# Substitutions in a minibinder against a bacterial 5'-nucleotidase

The target, a 5'-nucleotidase from Gammaproteobacteria or one domain of it: MLVIGITSRALFDLDDSHKIFEDQGLEAYREYQISNENKTLNPGQAFPLVTKLLDLNKELKGEKSVEVVLLSRNSADTGLRIFNSIEHHNLDIKRAAFCGGSSPHTYAKSFGAHLFLSTEFSDCKLALKSGVAAARIFLQGLQKQETVN

The starting minibinder, 93 residues long: QEEEEKEELEIARAFAELAPRAFSGSSSDSDSDDEYYLTVEFVFPAYNYDDYHHHHHEYYDDDDGVYYYFYYYPFQDDDGEPFLLLRFVFRIN

Predicted starting complex, target first:
């Protein structure tokens, strides 16, 4: 079974709330996320991969092939919106670390993650240096992709 | 160090065996002709001088409309630290 750790920002689009954190600080971010806890987050860059991998478990009788675990910088109170969004999207994600500002890669090994996925190279570098396989994930449109190589 | 590198390569291999099955059998019911690529880019330490001279381009085409390919290439971050990158690219609708 392959265990994949993923960040909240990779799984969901958190750009609006992240901008509030950057512009107004932690307390404003906390208030925004709590007052929006029932507003479902939109898919992030890794959402299509996560849904496809979790669907494999439904097709493979017997043993699960994949587990996805959430490794989030959020605390338990700001993490409620993320959990509600997981439930609204019907994602089979049952384990999460809410690191309360700590770097999520520090919990990857203790959660048994084989692979750490992030949208940011800097996160992947930290995970790799802590002894966890790491990959960066992103989507591109076809028109942009045809000039790459 | 070598033991960790071997484990990381084994994880990349395990992913390469699973991911094509996850995208296999996808159907496009969309009216859009646009296609999107999903890139999963593994990061490895560049332990070996020869890594800068070994570019591998492998391409797999699945007749079910799932595309993927992967390649190795050297990369240096902003501090000049070397890495080896391995990209898996999947076409999705």
């Amino acid at each position: 079974m392959l265990v994949i750790g993923i960040t909240s920002r990779a799984l969901f689009d958190l750009d609006d709330s992240h901008k509030i954190f950057e512009d107004q600080g932690l307390e404003a971010y906390r208030e925004y996320q709590i007052s929006n806890e029932n507003k479902t987050l939109n898919p992030g860059q890794a959402f299509p991969l996560v849904t496809k991998l979790l669907d494999l478990n439904k097709e493979l009788k017997g043993e699960k092939s994949v587990e996805v675990v959430l490794l989030s910088r959020n605390s338990a109170d700001t993490g409620l919106r993320i959990f509600n969004s997981i439930e609204h999207h019907n994602l089979d994600i049952k384990r999460a670390a809410f690191c309360g500002g700590s770097s999520p890669h520090t919990y990857a090994k203790s959660f048994g993650a084989h692979l750490f996925l992030s949208t940011e190279f800097s996160d992947c570098k930290l995970a790799l240096k802590s002894g966890v396989a790491a990959a960066r994930i992103f989507l591109q449109g076809l028109q942009k992709q045809e000039t790459v190589n | 160090q070598e033991e960790e590198e071997k484990e990381e390569l084994e994880i990349a291999r395990a992913f390469a065996e699973l991911a094509p099955r996850a995208f296999s059998g996808s159907s496009s019911d969309s009216d859009s002709d646009d296609e999107y690529y999903l890139t999963v880019e593994f990061v490895f330490p560049a332990y070996n001088y020869d890594d800068y001279h070994h570019h591998h381009h492998e391409y797999y085409d699945d007749d079910d409309g799932v595309y993927y390919y992967f390649y190795y290439y050297p990369f240096q971050d902003d501090d000049g630290e070397p890495f080896l990158l391995l990209r898996f690219v999947f076409r999705i609708n």

The binder's first strand pairs with the target's backbone from Ala134 to Gln140. Its first helix covers a hydrophobic patch that includes target Leu2, Leu49, Leu53 and Leu115, while its third and fourth strands meet a target helix bearing Phe121, Lys125, Leu128 and Lys129.

All structures and binding outcomes here are computed predictions, untested by experiment. Each round alters the parent sequence, the best design so far, and is compared with it. Substitutions always refer to the binder.

## Round 1: Y36N and P45V

Problem: Binder Tyr36, in a loop, touches target Gly141, and Pro45, in the first strand, touches target Leu128. What do asparagine and valine do here?

Solution: Predicted binding is unchanged, so the parent sequence stays. Val45 still meets Leu128. Asn36 has no lasting contact and binder Glu35 loses its backbone hydrogen bond to target Leu142, suggesting that these loop contacts contribute little.

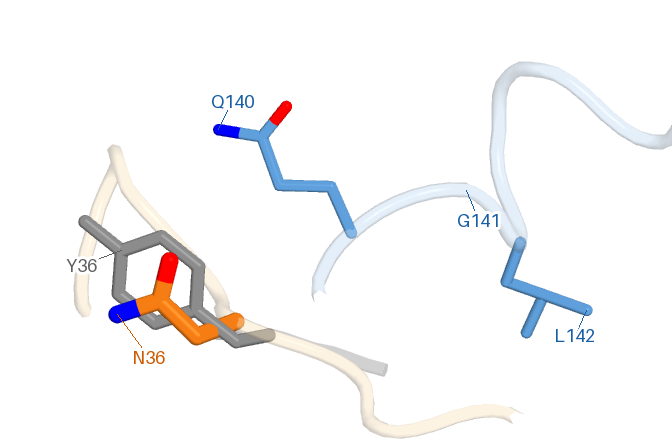
Y36N is shown with the old side chain gray, the new one orange, and target Gln140, Gly141 and Leu142 blue. These views use one predicted model apiece and draw its polar contacts as dashes; the text follows the consensus of the predictions, so the two can differ.

## Round 2: V40Q and E41W

Problem: In the binder's first strand, Val40 rests against target Ile137, and Glu41 pairs backbones with target Arg136. How do glutamine and tryptophan fare?

Solution: The variant scores far below the parent sequence and is dropped. It cannot be placed reliably on the target, so its contacts are unknown. A polar amide beside Ile137 or a bulky tryptophan could disturb the pairing.

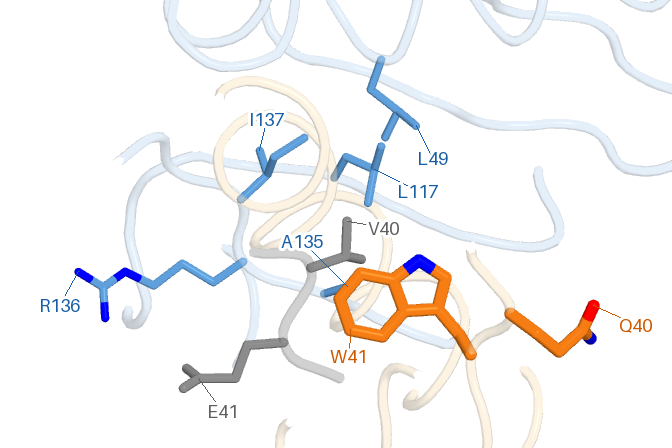
V40Q and E41W are overlaid on the earlier design's pose, with target Leu49, Leu117, Ala135, Arg136 and Ile137.

## Round 3: P45E and D79F

Problem: Binder Pro45 meets target Leu128, while loop residue Asp79 grazes target Lys125. What if the first gains a charge and the second turns aromatic?

Solution: The predicted effect is neutral, and neither is kept. Glu45 still reaches Leu128 and Phe79 only brushes Lys125, so both positions seem tolerant.

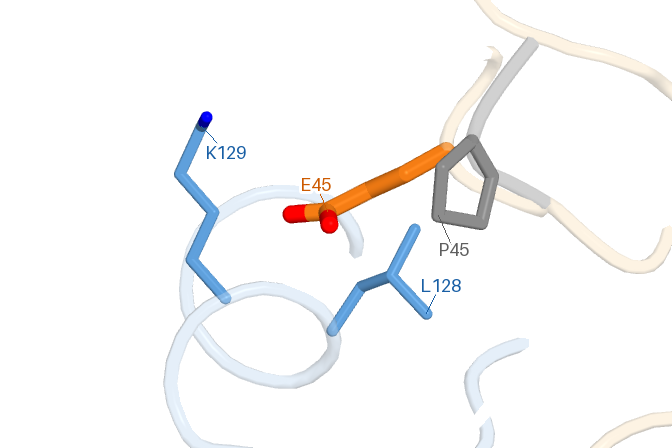
P45E appears with target Leu128 and Lys129.

## Round 4: A22P and E81H

Problem: Ala22, in the binder's helix, nestles against target Lys52, Leu53 and Leu56. Glu81, in its fourth strand, forms a salt bridge with target Lys129. What follows from proline and histidine?

Solution: Predicted binding is reduced, and the parent sequence stands. Neither new residue holds a contact, and binder Phe23 leaves target Leu49. Proline lacks the amide hydrogen that helices use for bonding and may distort this one, though its effect is not isolated.

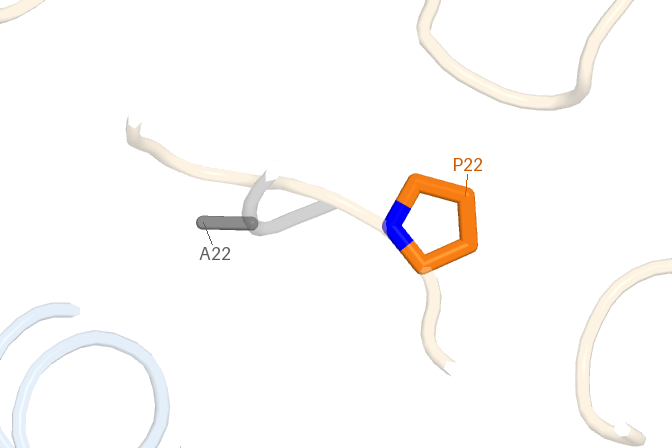
A22P is shown with the old binder overlaid on the new pose and no target residue near enough to draw.

## Round 5: F15Y and R21N

Problem: In the binder's helix, Phe15 lies against target Leu49, and Arg21 skims target Leu56 and Leu60. How do tyrosine and asparagine compare?

Solution: The pair is inferior by the score and is discarded. Tyr15 touches target Leu49 and Leu115, but Asn21 holds nothing, and binder Ile11 loses target His114, Leu115 and Ala133. A hydroxyl among leucines may shift the helix.

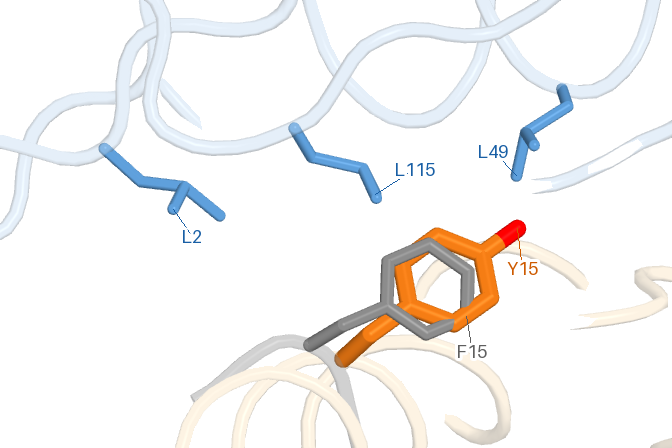
F15Y is drawn with target Leu2, Leu49 and Leu115.

## Round 6: F42M and P45W

Problem: Along the binder's first strand, Phe42 contacts target Leu115 and Ala135, and Pro45 contacts target Leu128. What do methionine and tryptophan bring?

Solution: The variant scores about level with the parent sequence, which stays. Met42 makes only faint contact, while Trp45 spans target Leu128 and Lys129. Binder Glu81 moves its salt bridge to target Lys125, which binder Asp79 also engages. Gains may offset losses.

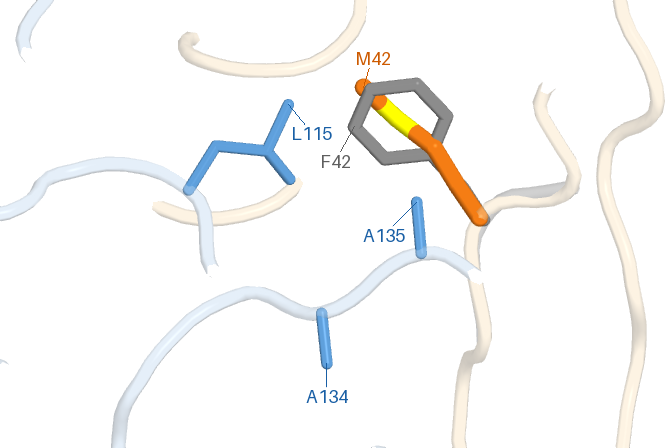
F42M appears with target Leu115, Ala134 and Ala135.

## Round 7: A19V and T39V

Problem: Ala19, in the binder's helix, has no lasting target contact. Thr39, in its first strand, touches target Phe138 and pairs with its backbone. What does valine at both positions do?

Solution: Predicted binding is improved, and the variant becomes the parent sequence. Val19 reaches target Leu49, Val39 keeps the threonine's contacts, and binder Phe15 gains target Leu2, Ile4 and Leu115. Added nonpolar surface probably seats the binder more snugly, though neither valine can be credited alone.

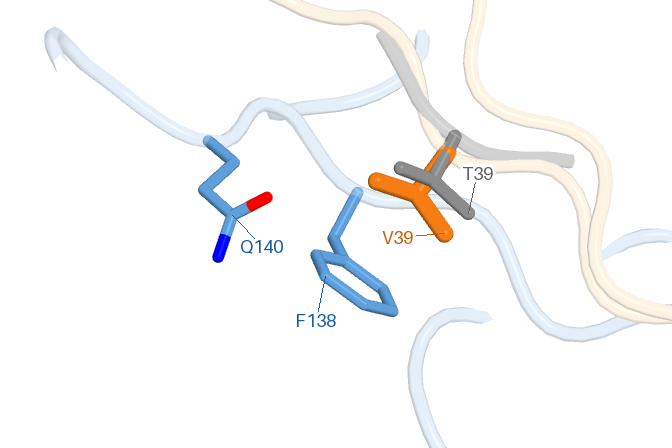
T39V is shown with target Phe138 and Gln140.

## Round 8: Y37F and D64Y

Problem: Tyr37, in the binder's first strand, pairs backbones with target Gln140 and touches target Gln143. Binder Asp64 sits in a loop with no regular target contact. How do phenylalanine and tyrosine fare?

Solution: The variant is predicted to bind better, and both substitutions are carried forward. Phe37 keeps only the backbone bond, and Tyr64 does not engage the target. Binder Phe15 gains target Leu53, while Val40 loses target Ile137. These contacts do not clearly explain the gain.

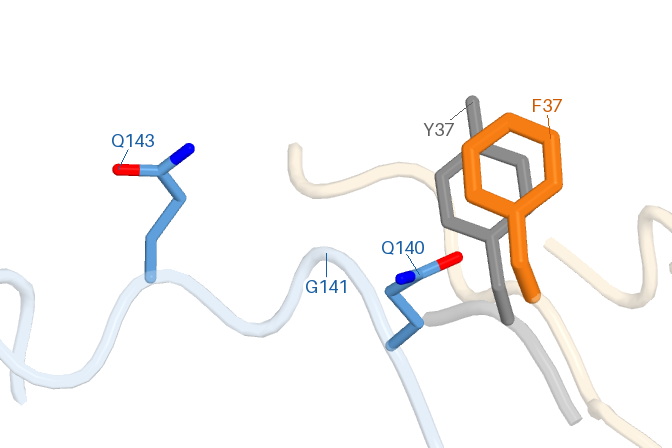
Y37F is drawn with target Gln140, Gly141 and Gln143.

## Round 9: L18G and V19I

Problem: In the current model, binder helix residue Leu18 brushes target Leu2, Leu53, Leu56 and Val66, and Val19 just reaches target Leu49. What if one shrinks and the other grows?

Solution: The predicted effect is negative, so both are dropped. Ile19 meets Leu49, but Gly18 holds nothing, and binder Glu8 and Ile11 lose target Ala133 and His114, respectively. Glycine may loosen the helix, or isoleucine may crowd it.

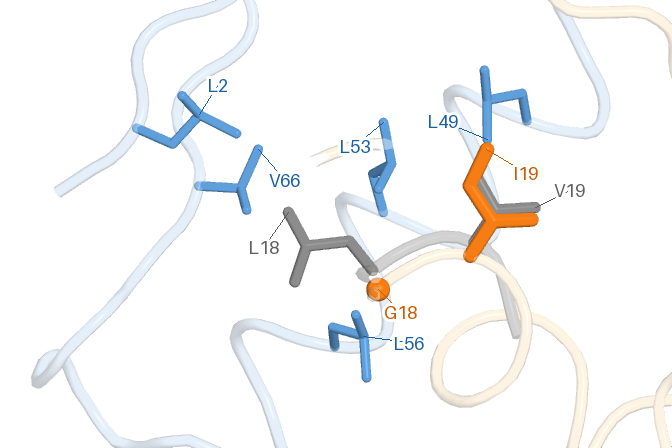
L18G and V19I appear with target Leu2, Leu49, Leu53, Leu56 and Val66.

## Round 10: F37L and F75Y

Problem: Binder Phe37 bonds to target Gln140 through the backbone, and Phe75, in the third strand, leans on target Phe121. What comes of leucine and tyrosine?

Solution: Predicted binding is unchanged, and neither is adopted. Leu37 keeps the bond and touches target Leu142, while Tyr75 retains Phe121. This ring, still aromatic, apparently has room for a hydroxyl.

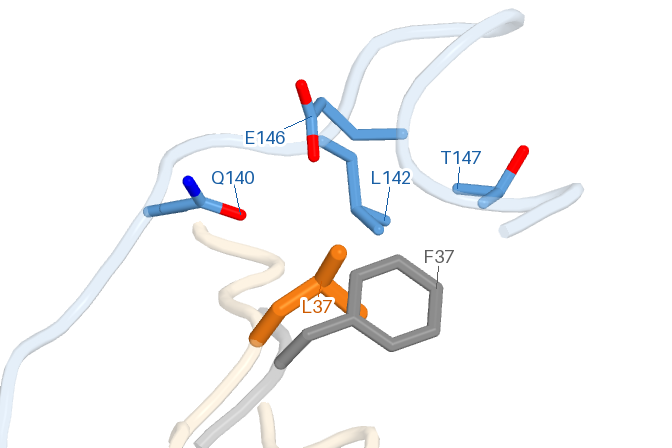
F37L is shown with target Gln140, Leu142, Glu146 and Thr147.

## Round 11: E8F and R13Y

Problem: In the binder's helix, Glu8 touches target Ala133, and Arg13 has no consistent partner on the target. What happens when both turn aromatic?

Solution: The variant is predicted to bind about as well, and the parent sequence remains. Phe8 spreads over target Leu128, Gly131, Val132 and Ala133, while Tyr13 stays unengaged. Broader contact here does not seem sufficient for a predicted gain.

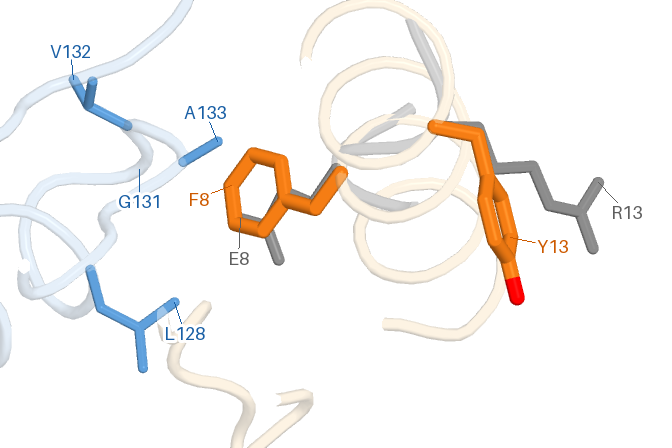
E8F and R13Y are drawn with target Leu128, Gly131, Val132 and Ala133.

## Round 12: F37A and V39I

Problem: Binder Phe37 and Val39 pair with the backbone of target Gln140 and Phe138, and Val39 rests against both. How do alanine and isoleucine compare?

Solution: The predicted effect is neutral, so neither is kept. Both positions retain their contacts, which suggests that the ring at 37 is dispensable and that 39 accepts a larger branched side chain.

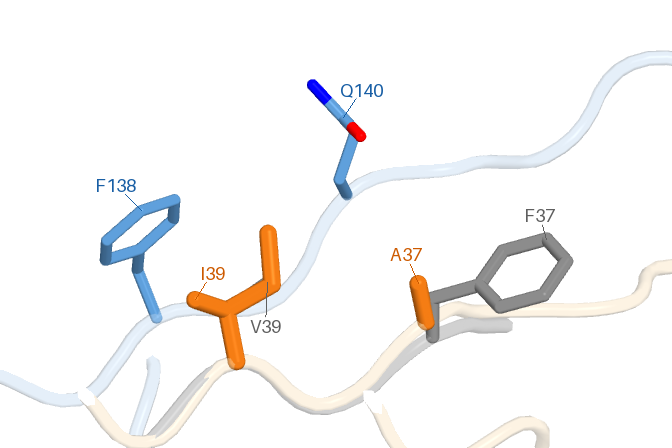
F37A and V39I appear with target Phe138 and Gln140.

## Round 13: F42E and V43I

Problem: Binder Phe42 covers target Leu115 and Ala135. Its neighbor Val43 touches target Phe121 and Leu128 and pairs backbones with target Ala134. What do glutamate and isoleucine do?

Solution: Predicted binding is greatly reduced, and the variant is discarded. Ile43 keeps the valine's contacts and adds target Cys124, whereas Glu42 loses Leu115. The cost of stripping water from a charge at a hydrophobic site is the likelier cause, although crowding by Ile43 cannot be excluded.

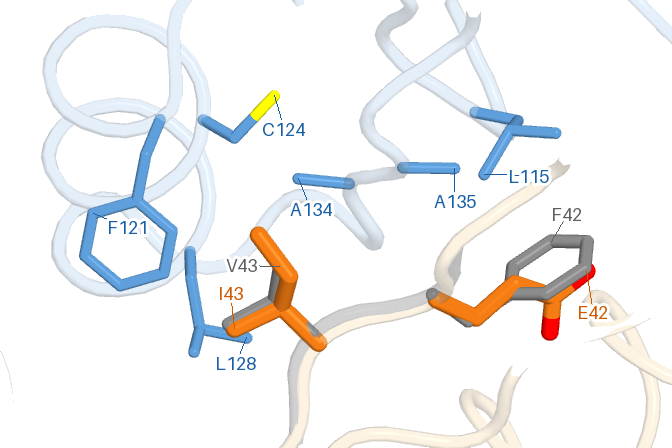
F42E and V43I are shown with target Leu115, Phe121, Cys124, Leu128, Ala134 and Ala135.

## Round 14: A22S and F42Y

Problem: Binder Ala22 sits against target Lys52 and Leu53, and Phe42 against target Leu115 and Ala135. What if each gains a hydroxyl?

Solution: The variant scores below the parent sequence and is set aside. Ser22 keeps only Lys52, while Tyr42 retains the ring's contacts. Either hydroxyl may be poorly suited to its nonpolar neighbors.

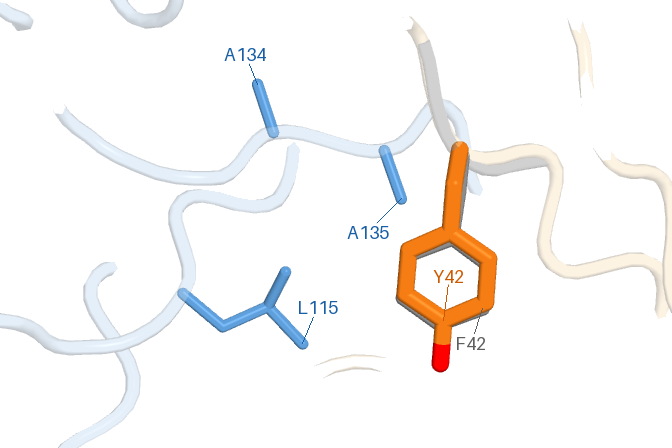
F42Y is drawn with target Leu115, Ala134 and Ala135.

## Round 15: V19S and Y36E

Problem: Binder Val19 grazes target Leu49, and loop residue Tyr36 now lies against target Leu142. How do serine and glutamate fare?

Solution: The variant is predicted to bind worse and is dropped. Neither new residue holds a contact, and binder Phe15 loses target Leu2, Ile4 and Leu53. Since position 36 tolerates asparagine in round 1, suspicion falls on the loss of Val19, which may help position Phe15.

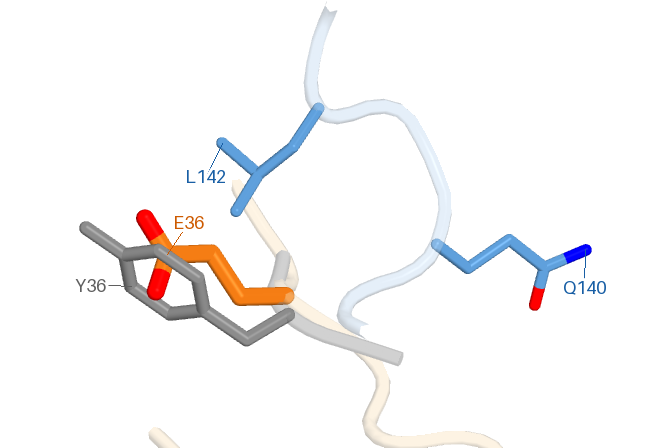
Y36E appears with target Gln140 and Leu142.

## Round 16: F37V and F42S

Problem: Binder Phe37 pairs backbones with target Gln140, and Phe42 contacts target Leu115 and Ala135. What follows when valine and serine replace the rings?

Solution: The result is inferior by the score, so the parent sequence stays. Val37 keeps its bond and rests against Gln140, but Ser42 only skims target Ala134 and Ala135. Given the tolerance at 37, lost hydrophobic bulk at 42 is the probable cause.

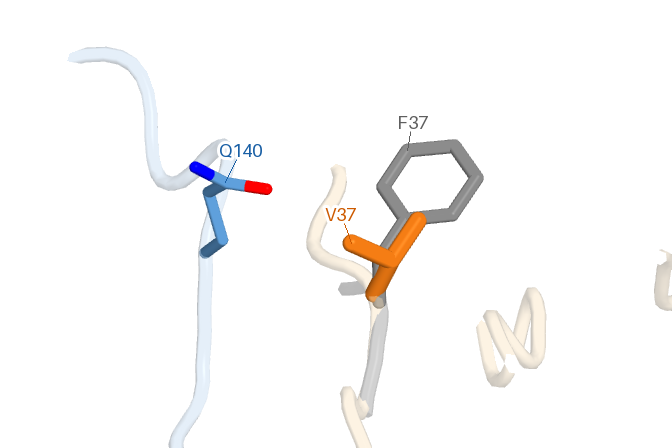
F37V is shown with target Gln140.

## Round 17: F37N and E81D

Problem: Binder Phe37 has its backbone bond to target Gln140, and Glu81 its salt bridge to target Lys129. What do asparagine and the shorter aspartate change?

Solution: Predicted binding is unchanged, and neither is adopted. Asn37 keeps the bond. Asp81 loses the bridge, but binder Asp79 forms one with target Lys125, perhaps compensating.

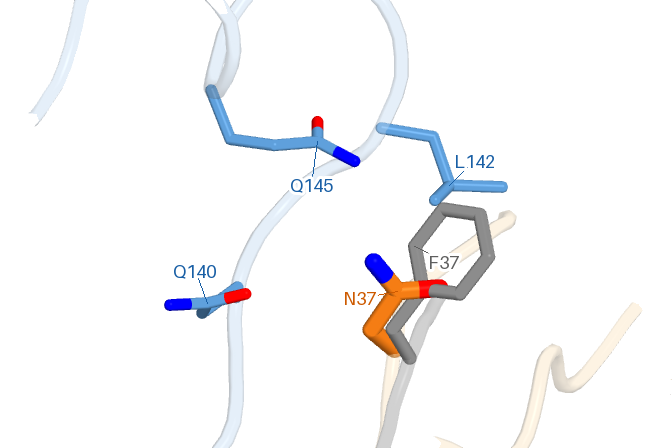
F37N is drawn with target Gln140, Leu142 and Gln145.

## The resulting design and its interface

The best design comes from round 8. It carries A19V, Y37F, T39V and D64Y, scores far above the starting minibinder, and has a confidently modelled interface.

Its sequence: QEEEEKEELEIARAFAELVPRAFSGSSSDSDSDDEYFLVVEFVFPAYNYDDYHHHHHEYYDDDYGVYYYFYYYPFQDDDGEPFLLLRFVFRIN

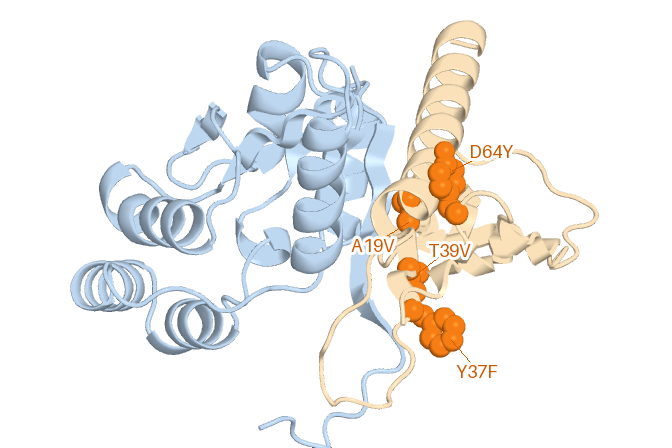
The whole final complex shows the target in pale blue, the binder in pale orange, and side chains that differ from the start as orange spheres.

Because substitutions come in pairs, preferences at single positions are inferences. The predictions favor a binder strand whose residues 37, 39, 41 and 43 pair with the backbone of target Gln140, Phe138, Arg136 and Ala134. Position 37 accepts varied side chains, and 39 suits valine or isoleucine. Binder Leu38 supplies nonpolar contact with target Leu49, Ile137 and Leu139, while position 42 calls for a large hydrophobic residue, phenylalanine or possibly methionine, beside target Leu115.

In the binder's helix, the predictions favor Phe15, Val19 and a small Ala22 facing the leucine-rich patch, with Phe23 alongside. Binder Val43, Phe75 and Phe83 cover target Phe121, with acidic residues nearby meeting target Lys125 and Lys129. Binder positions 8, 45 and 79 appear permissive.

The predictions disfavor charge or hydroxyl groups at binder positions 15, 19, 22 and 42, as far as these are sampled, along with glycine or proline in the contacting helix and the combination of V40Q and E41W. Overall, they favor an intact paired strand flanked by well-fitted nonpolar side chains.